# Side-chain replacements in a minibinder against Prp

The target is the ribosomal processing cysteine protease Prp from Dethiosulfovibrio.

Target sequence: MTKVVISRRNGLIYALSVEGHSGYAPSGEDIVCAAVTTLVQALHIGLSDVLGNPVDSCVDQENTKIALEWHGISPEVQAIAATICESFRALAETYPENVQLVEVQEDAS

Starting binder sequence: SEERKRRIKRAVERLIRLIYAMLRASRDELGEEAYEELMSSLESIVEEFYEAVDSEDGDDLAEKAYYYIAALAVFVILIVEVSRRRQQ

Here is the predicted structure of the unmutated complex.
């Protein structure tokens, strides 16, 4: 099962991570894994290459984990982030046996 | 600028290639009719993107490109939803 964690602070999305294999099909034939990978890439490309908003990324191959974090608060950054988050929500709803979505709110107020 | 435009073009092309690969790998699971419909829809999105690359400067392309990123993400979800319906 792939665990997707979306982190919010003060209503703003600032991080996303994915960890684990979907378990849907063998490697190279796993449409769910391909969707997860593609959505992570779309988020990274949209923020860093398209909007020019730096993204801190970390890959942990031993745990099959990718983590992205960013600091931009502009409406465009939040629109891309929200679109990708809603896409992961749709993925988790379509394949609930293979994708789990966890949303974390880190408001200190 | 032309450097920003080239960077955006290459980045979105990488995403497009991932989606084409995903779609081709899913052909048997989707079935021929759904595969061809999805492929045609993807090609239409890609054509619009390349038209924007040809007609826009780098700053204007960046504004349009973020919409293309969103459209491509939604398209990924369409692929998995169609595939799920075929399995039920």
């Amino acid at each position: 099962m792939t665990k997707v964690v979306i982190s919010r602070r003060n209503g703003l999305i600032y991080a996303l991570s994915v960890e684990g294999h979907s378990g849907y099909a063998p490697s190279g034939e796993d449409i769910v894994c391909a969707a997860v990978t593609t959505l992570v890439q779309a988020l990274h490309i949209g923020l860093s290459d398209v909007l020019g908003n730096p993204v801190d990324s970390c890959v942990d191959q031993e745990n099959t984990k990718i983590a992205l974090e960013w600091h931009g608060i502009s409406p465009e950054v939040q629109a891309i982030a929200a679109t990708i988050c809603e896409s992961f929500r749709a993925l988790a709803e379509t394949y609930p046996e293979n994708v789990q979505l966890v949303e974390v709110q880190e408001d200190a107020s | 600028s032309e450097e920003r435009k080239r960077r955006i073009k290459r980045a979105v092309e990488r995403l497009i290639r991932l989606i084409y690969a995903m779609l081709r790998a899913s052909r048997d699971e989707l079935g021929e009719e759904a595969y061809e419909e999805l492929m045609s829809s993807l090609e239409s999105i890609v054509e619009e993107f390349y038209e924007a690359v040809d007609s826009e400067d780098g700053d204007d392309l960046a504004e349009k490109a973020y919409y293309y990123i969103a459209a491509l993400a939604v398209f990924v979800i369409l692929i998995v939803e169609v595939s799920r319906r075929r399995q039920q």

Every structure and binding outcome here is a computed prediction, and none has been measured.

Trial 1. The replacement is p.Arg84Leu, in the binder's third helix. Arg84 lies against target Thr94 and Tyr95, hydrogen-bonds to both and forms a salt bridge with Glu97. The predicted classification is strongly affinity-reducing, and the starting design remains the baseline. No reliable bound arrangement emerges. The lost polar contacts may matter in this particular design, or branched leucine may simply fit the site poorly.

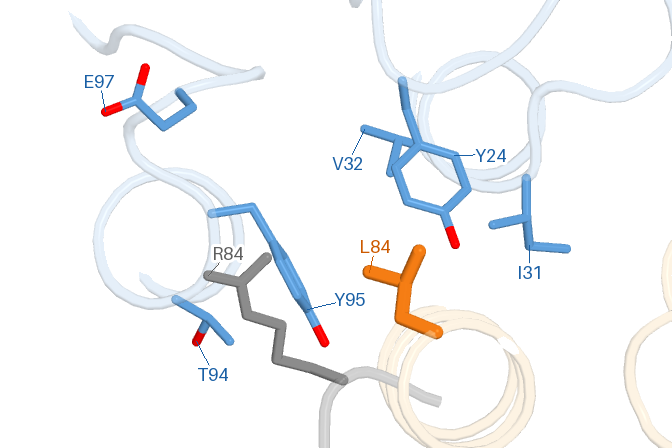
Binder p.Arg84Leu near target Thr94, Tyr95 and Glu97, with the old side chain gray, the new one orange and target residues blue. Here and below, any dashes link polar atoms that lie close in one sampled model; the discussion ignores those that don't recur across predictions.

Trial 2. Next comes p.Ala11Trp/p.Leu18Asn/p.Ile69Ser/p.Ala70Thr. On the first helix, Ala11 rests against target Ile45 and Asp49, and Leu18 against Gln41. On the third, Ile69 meets target Ala42, Gly46 and Val50, while Ala70 grazes Thr83. Once these replacements are in the sequence, affinity is expected to be much lower, so the baseline stays. The complex cannot be modelled with confidence. Crowding by tryptophan and the loss of nonpolar side chains are both plausible causes, but this trial cannot separate them.

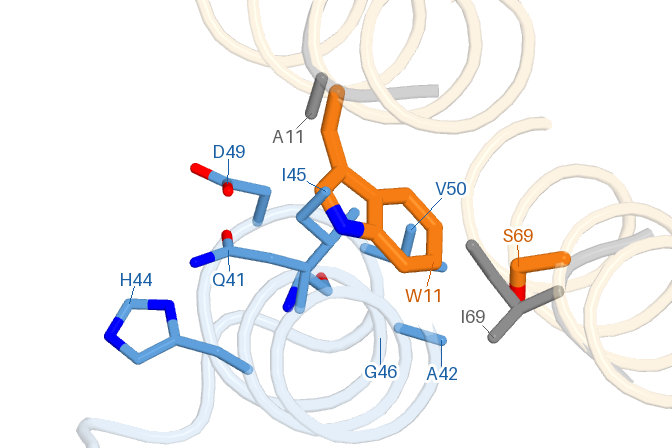
Binder p.Ala11Trp and p.Ile69Ser, superposed on the earlier design's pose, near target Ala42, Ile45, Gly46, Asp49 and Val50.

Trial 3. The replacement p.Ile69Val removes one carbon from the side chain facing target Ala42, Gly46 and Val50. The model estimates that it boosts binding, and this variant becomes the baseline. Val69 keeps Ala42 and Gly46 and exchanges Val50 for Ile80. Binder Tyr66 gains target Leu51 and Glu76, although binder Arg4 loses its hydrogen bond to target Val50 and binder Val80 stops packing against Tyr95. A smaller, still hydrophobic residue probably lets the helices settle together more comfortably.

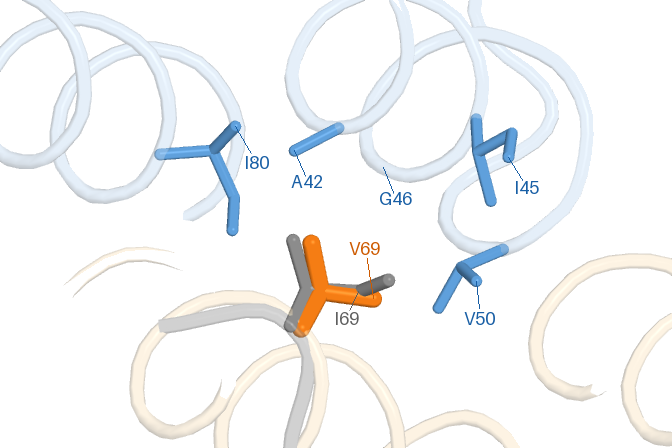
Binder p.Ile69Val among target Ala42, Gly46, Val50 and Ile80.

Trial 4. The variant assessed here is p.Met22Leu/p.Ser26Ala/p.Tyr68Thr/p.Val80Leu. Met22 covers target Ile31, Ala34 and Ala35, Ser26 only brushes Ile31, and Val80 meets Ile31 and Leu91; Tyr68 has no consistent partner. Predicted binding is stronger than the baseline's, and all four replacements are carried forward. Leu22 keeps methionine's partners, Ala26 settles on Ile31, and Leu80 adds Val32, Ala35 and Tyr95, including a backbone hydrogen bond to Tyr95. Thr68 still makes no lasting contact, and binder Arg4 recovers its hydrogen bond. Fuller coverage of this hydrophobic patch is a likely explanation, though no single replacement can take the credit.

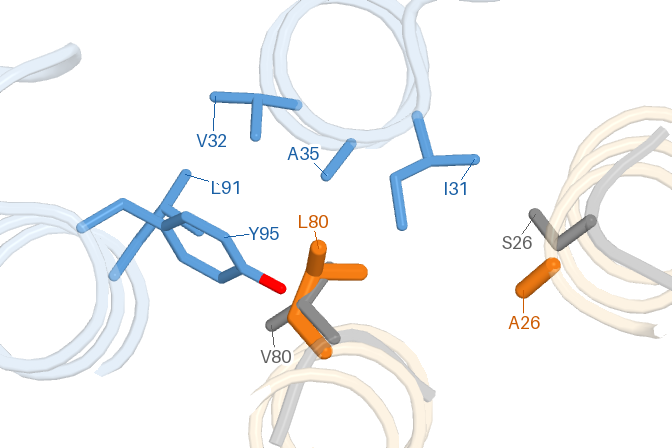
Binder p.Val80Leu and p.Ser26Ala beside target Ile31, Val32, Ala35, Leu91 and Tyr95.

Trial 5. The replacement p.Tyr66Leu removes an aromatic ring that lies on target Leu51, Glu76 and Ile80. The short version is likely no change in binding, and the baseline stands. Leu66 keeps those partners and adds Val50, while binder Val69 loses Gly46. The ring and its hydroxyl appear dispensable here.

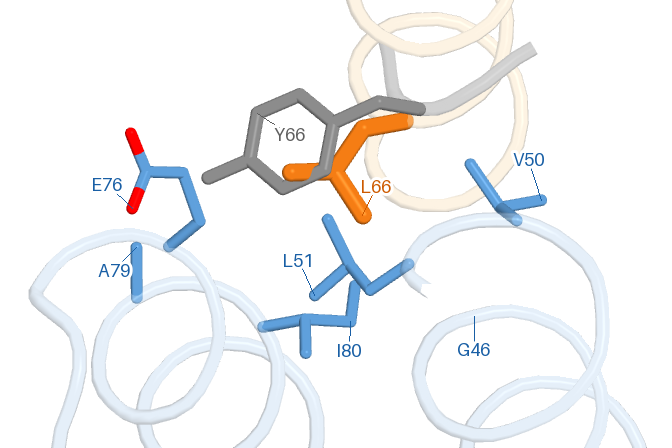
Binder p.Tyr66Leu near target Val50, Leu51, Glu76 and Ile80.

Trial 6. This trial combines p.Arg14Lys/p.Ile19Thr/p.Ala25Met/p.Glu29Trp on the first helix. Arg14 forms a salt bridge with target Asp49, Ile19 contacts Thr38, Ala25 skims Ile31, and binder Glu29 rests on Tyr24 and hydrogen-bonds to it. The set is computed to be affinity-neutral and is not kept. Met25 and Trp29 spread over the target's loop and the start of the following helix, between Tyr24 and Ala34. However, Lys14 trades the salt bridge for a hydrogen bond to Gln41, and Thr19 hardly reaches Thr38. Gains and losses may cancel, or the added contacts at the rim may be worth little.

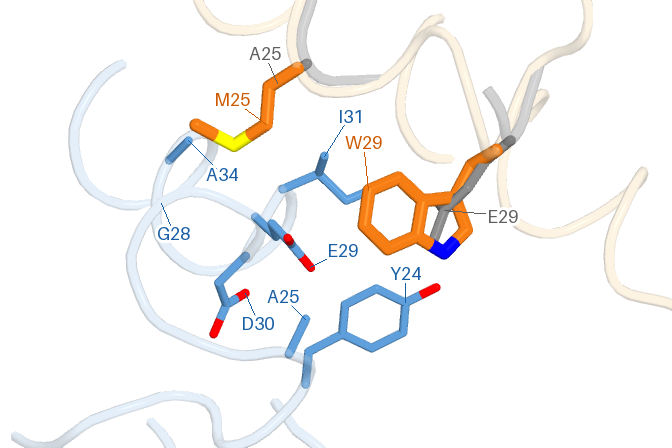
Binder p.Glu29Trp and p.Ala25Met along target Tyr24, Ala25, Gly28, Glu29, Asp30, Ile31 and Ala34.

Trial 7. The replacement p.Leu80Phe changes the residue nestled among target Ile31, Val32, Ala35, Leu91 and Tyr95. With it in place, affinity is predicted to be lower, so Leu80 stays. Phe80 loses Val32 and the hydrogen bond to Tyr95. Binder Ala73 gains a backbone hydrogen bond to target Ser87, but binder Val76 loses Ala35 and Thr38, and Ile77 loses Leu91. The rigid ring seems too bulky, prying its neighbours away from the target.

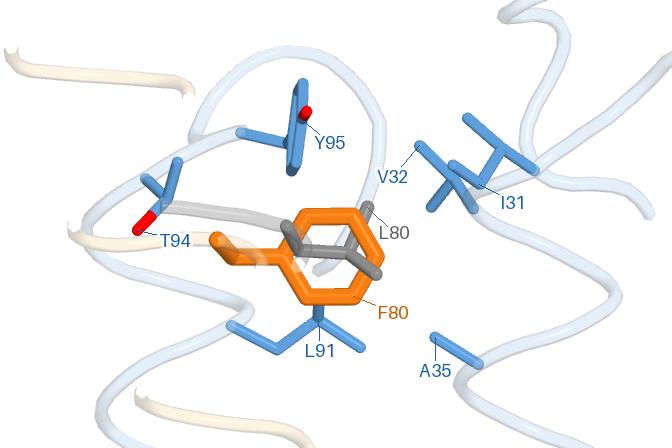
Binder p.Leu80Phe among target Ile31, Val32, Ala35, Leu91 and Tyr95.

Trial 8. Near the binder's C-terminus, p.Gln87Met replaces a residue that hydrogen-bonds to target Tyr24. By the model's estimate binding does not change, and Gln87 is retained. Met87 finds no stable partner, which suggests that this peripheral bond adds little, as is common where water competes for polar groups.

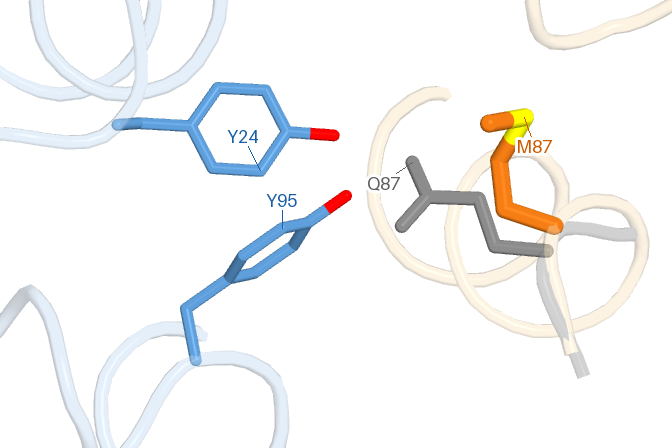
Binder p.Gln87Met near target Tyr24 and Tyr95.

Trial 9. Here the variant is p.Arg84Met. In the current baseline, Arg84 lies against target Thr94 and Tyr95 and hydrogen-bonds to the Thr94 backbone, without the earlier salt bridge. Modelled binding is on par with the baseline, which is kept. Met84 preserves the packing but not the hydrogen bond, so a long, flexible side chain may suffice. Leucine's result in trial 1 could reflect its branched shape or the less favorable design it entered.

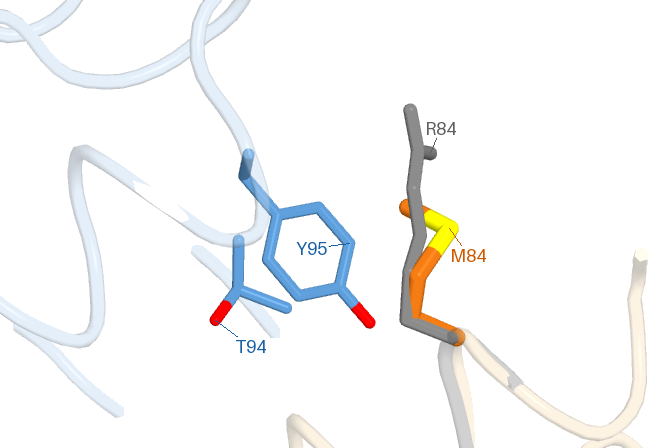
Binder p.Arg84Met beside target Thr94 and Tyr95.

Trial 10. The set is p.Ala11Gly/p.Tyr66Phe/p.Glu81Gln/p.Arg84Lys. Ala11 contacts target Ile45 and Asp49, Tyr66 covers Leu51, Glu76 and Ile80, Glu81 grazes Ala90 and Thr94, and Arg84 sits on Thr94 and Tyr95. In brief, a change in binding is unlikely, and the baseline holds. Gly11 makes only faint contact, Phe66 adds Ala79, Gln81 leans on Thr94, and Lys84 packs without the hydrogen bond. The result is consistent with position 84 favoring a long side chain and position 66 needing no hydroxyl.

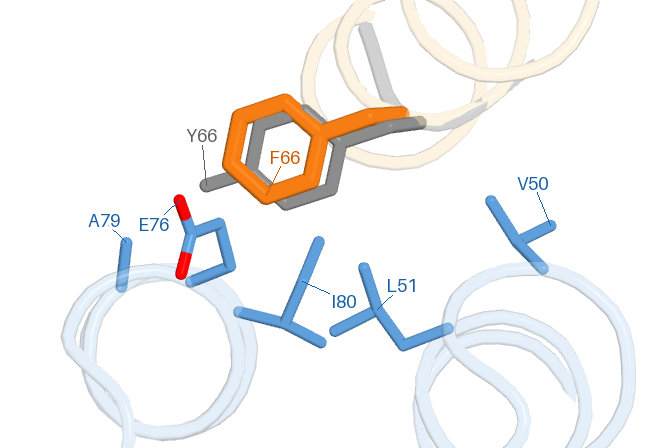
Binder p.Tyr66Phe near target Leu51, Glu76, Ala79 and Ile80.

Trial 11. The replacement p.Leu22Phe enlarges the first-helix residue covering target Ile31, Ala34 and Ala35. It is classed as affinity-reducing in the prediction, and Leu22 remains. Phe22 touches the same residues, but binder Leu80 loses target Val32 and Leu91. Positions 22 and 80 share this patch, so extra bulk at one probably displaces the other.

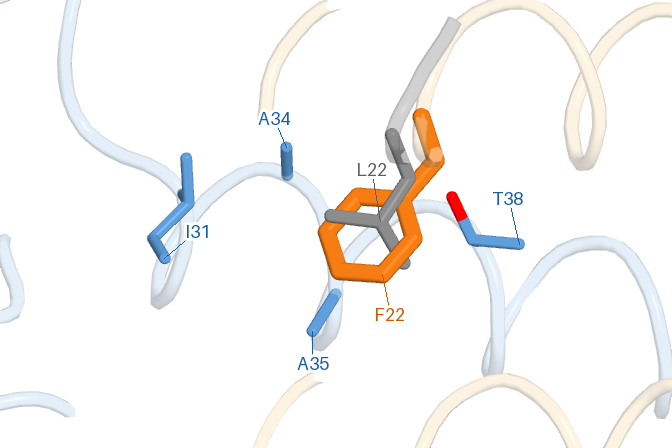
Binder p.Leu22Phe against target Ile31, Ala34 and Ala35.

Trial 12. The single replacement p.Ala11Phe puts a ring where a methyl group meets target Ile45 and Asp49. Once it is present, affinity is expected to fall sharply, so Ala11 is kept. No trustworthy complex is obtained. With tryptophan in another poorly faring variant and glycine tolerated, the likely reason is that the helices pass too close here to admit a large side chain.

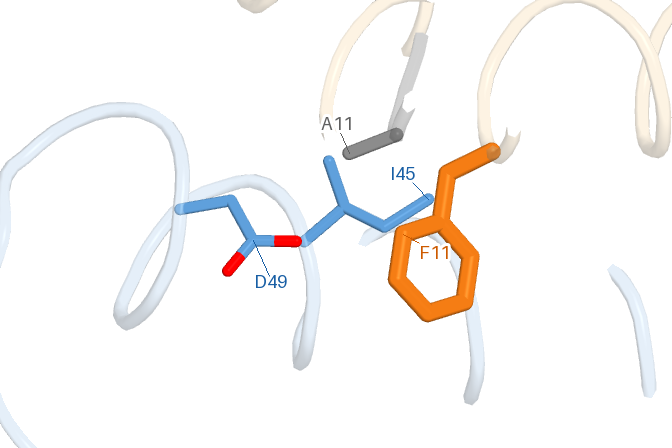
Binder p.Ala11Phe facing target Ile45 and Asp49.

Trial 13. One residue along, p.Val12Ala shortens a side chain that only skims target Ile45 and Val50. The model estimates greatly diminished binding, and the baseline is unchanged. Ala12 has no persistent target contact, and distant binder Leu80 loses target Val32. These small shifts do not explain so large an effect; Val12 may help support the binder's own fold.

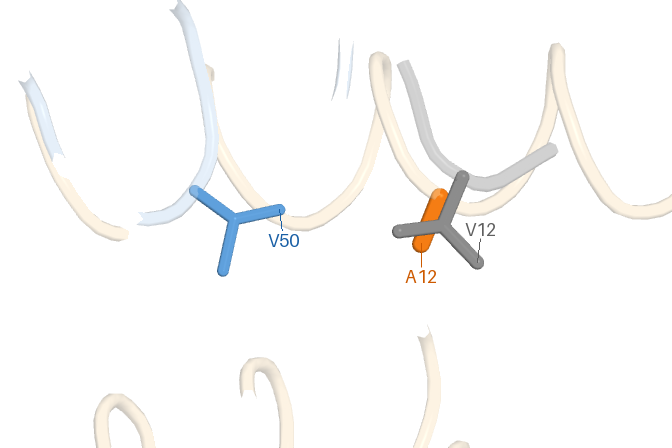
Binder p.Val12Ala near target Val50.

Trial 14. The variant under assessment is p.Ile8Leu, early in the first helix, where Ile8 rests on target Val50. Its computed binding matches the baseline's, and it is not adopted. Leu8 keeps Val50, while binder Ala11 loses target Ile45. Either isomer apparently supplies enough hydrophobic surface.

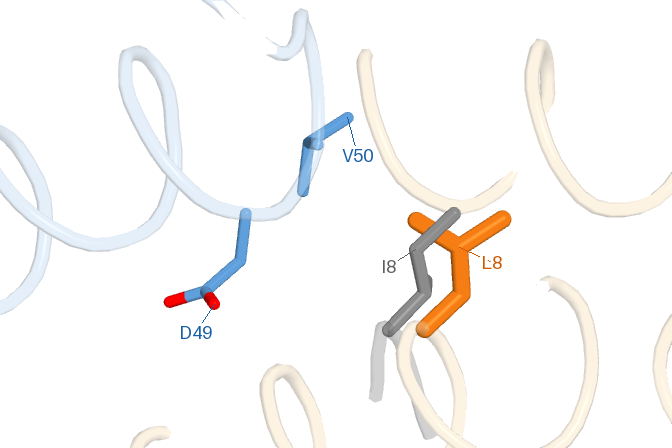
Binder p.Ile8Leu beside target Asp49 and Val50.

Trial 15. The replacement p.Ala62Leu lengthens a third-helix residue that just reaches target Val50. The short answer is that binding probably stays the same, as does the baseline. Leu62 makes firmer contact with Val50, while binder Gln87 loses its hydrogen bond to target Tyr24. Binder Ile8 and Ala65 already cover Val50, so further coverage may offer little.

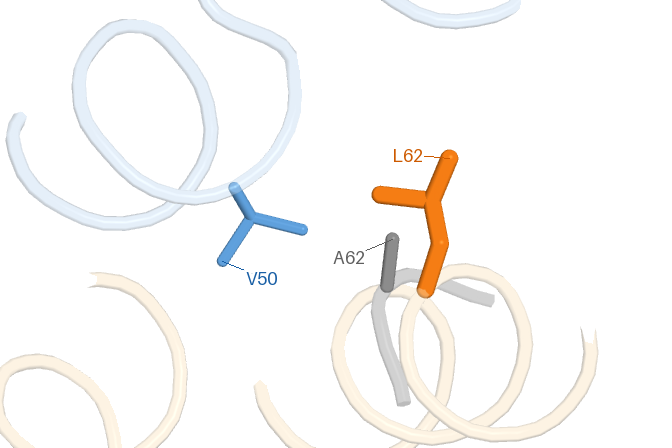
Binder p.Ala62Leu next to target Val50.

Trial 16. The combination p.Ala11Gly/p.Tyr66Ala/p.Ile77Val/p.Ser83Ala shrinks each residue it changes. Ala11 meets target Ile45 and Asp49, Tyr66 meets Leu51, Glu76 and Ile80, and Ile77 meets Ser87, Ala90 and Leu91; Ser83 brushes Ile31 and Tyr95. The predicted classification is affinity-neutral, and the baseline is retained. Gly11, Ala66 and Ala83 touch the target only lightly, Val77 keeps just Ser87, and binder Glu29 gains target Ile31. The trimmed contacts seem nonessential, although compensation within the set is possible.

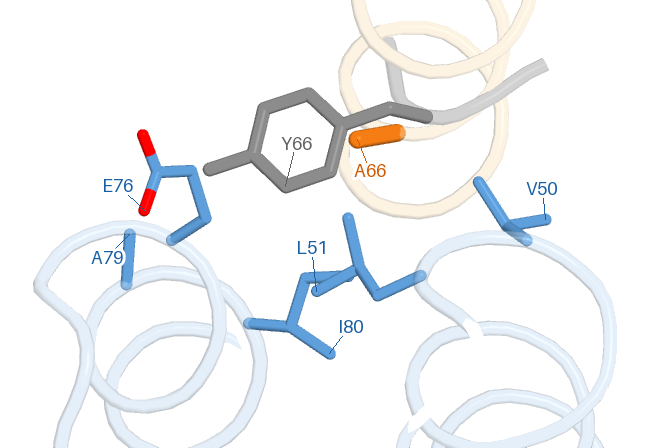
Binder p.Tyr66Ala near target Val50, Leu51, Glu76 and Ile80.

The best design overall is the baseline from trial 4, carrying p.Met22Leu/p.Ser26Ala/p.Tyr68Thr/p.Ile69Val/p.Val80Leu. It has a confidently modelled interface and is predicted to bind far better than the starting design.

Final binder sequence: SEERKRRIKRAVERLIRLIYALLRAARDELGEEAYEELMSSLESIVEEFYEAVDSEDGDDLAEKAYYTVAALAVFVILILEVSRRRQQ

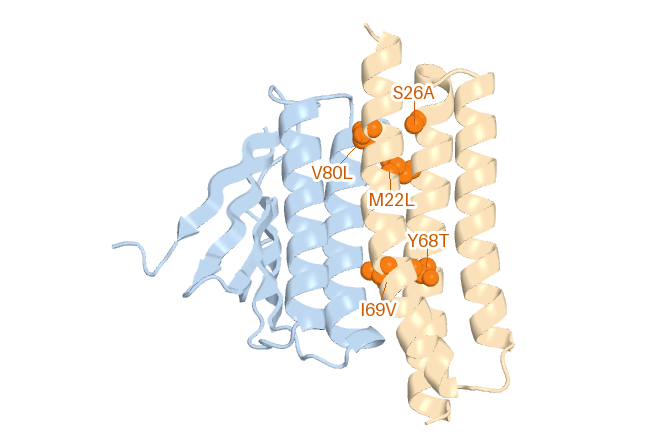
The whole final complex, with the target pale blue, the binder pale orange and side chains that differ from the start as orange spheres.

The predictions favor a binder whose first and third helices present closely sized hydrophobic side chains. Leucines at binder positions 22 and 80, with alanine at 26, suit the target patch formed by Ile31, Val32, Ala34, Ala35, Leu91 and Tyr95. Valine at binder 69 suits the surface around target Ala42 and Gly46, and position 11 should stay small opposite Ile45 and Asp49. Binder Leu15, Leu18, Ile19 and Val76 line the middle of the interface, though none is tested alone.

The edges are more permissive. Binder position 8 accepts isoleucine or leucine, 62, 66 and 87 tolerate change, and 84 accommodates long, flexible arginine, lysine or methionine against target Thr94 and Tyr95. The predictions argue against aromatic rings at binder positions 11, 22 and 80, against shortening Val12, and, at least in the starting design, against leucine at 84.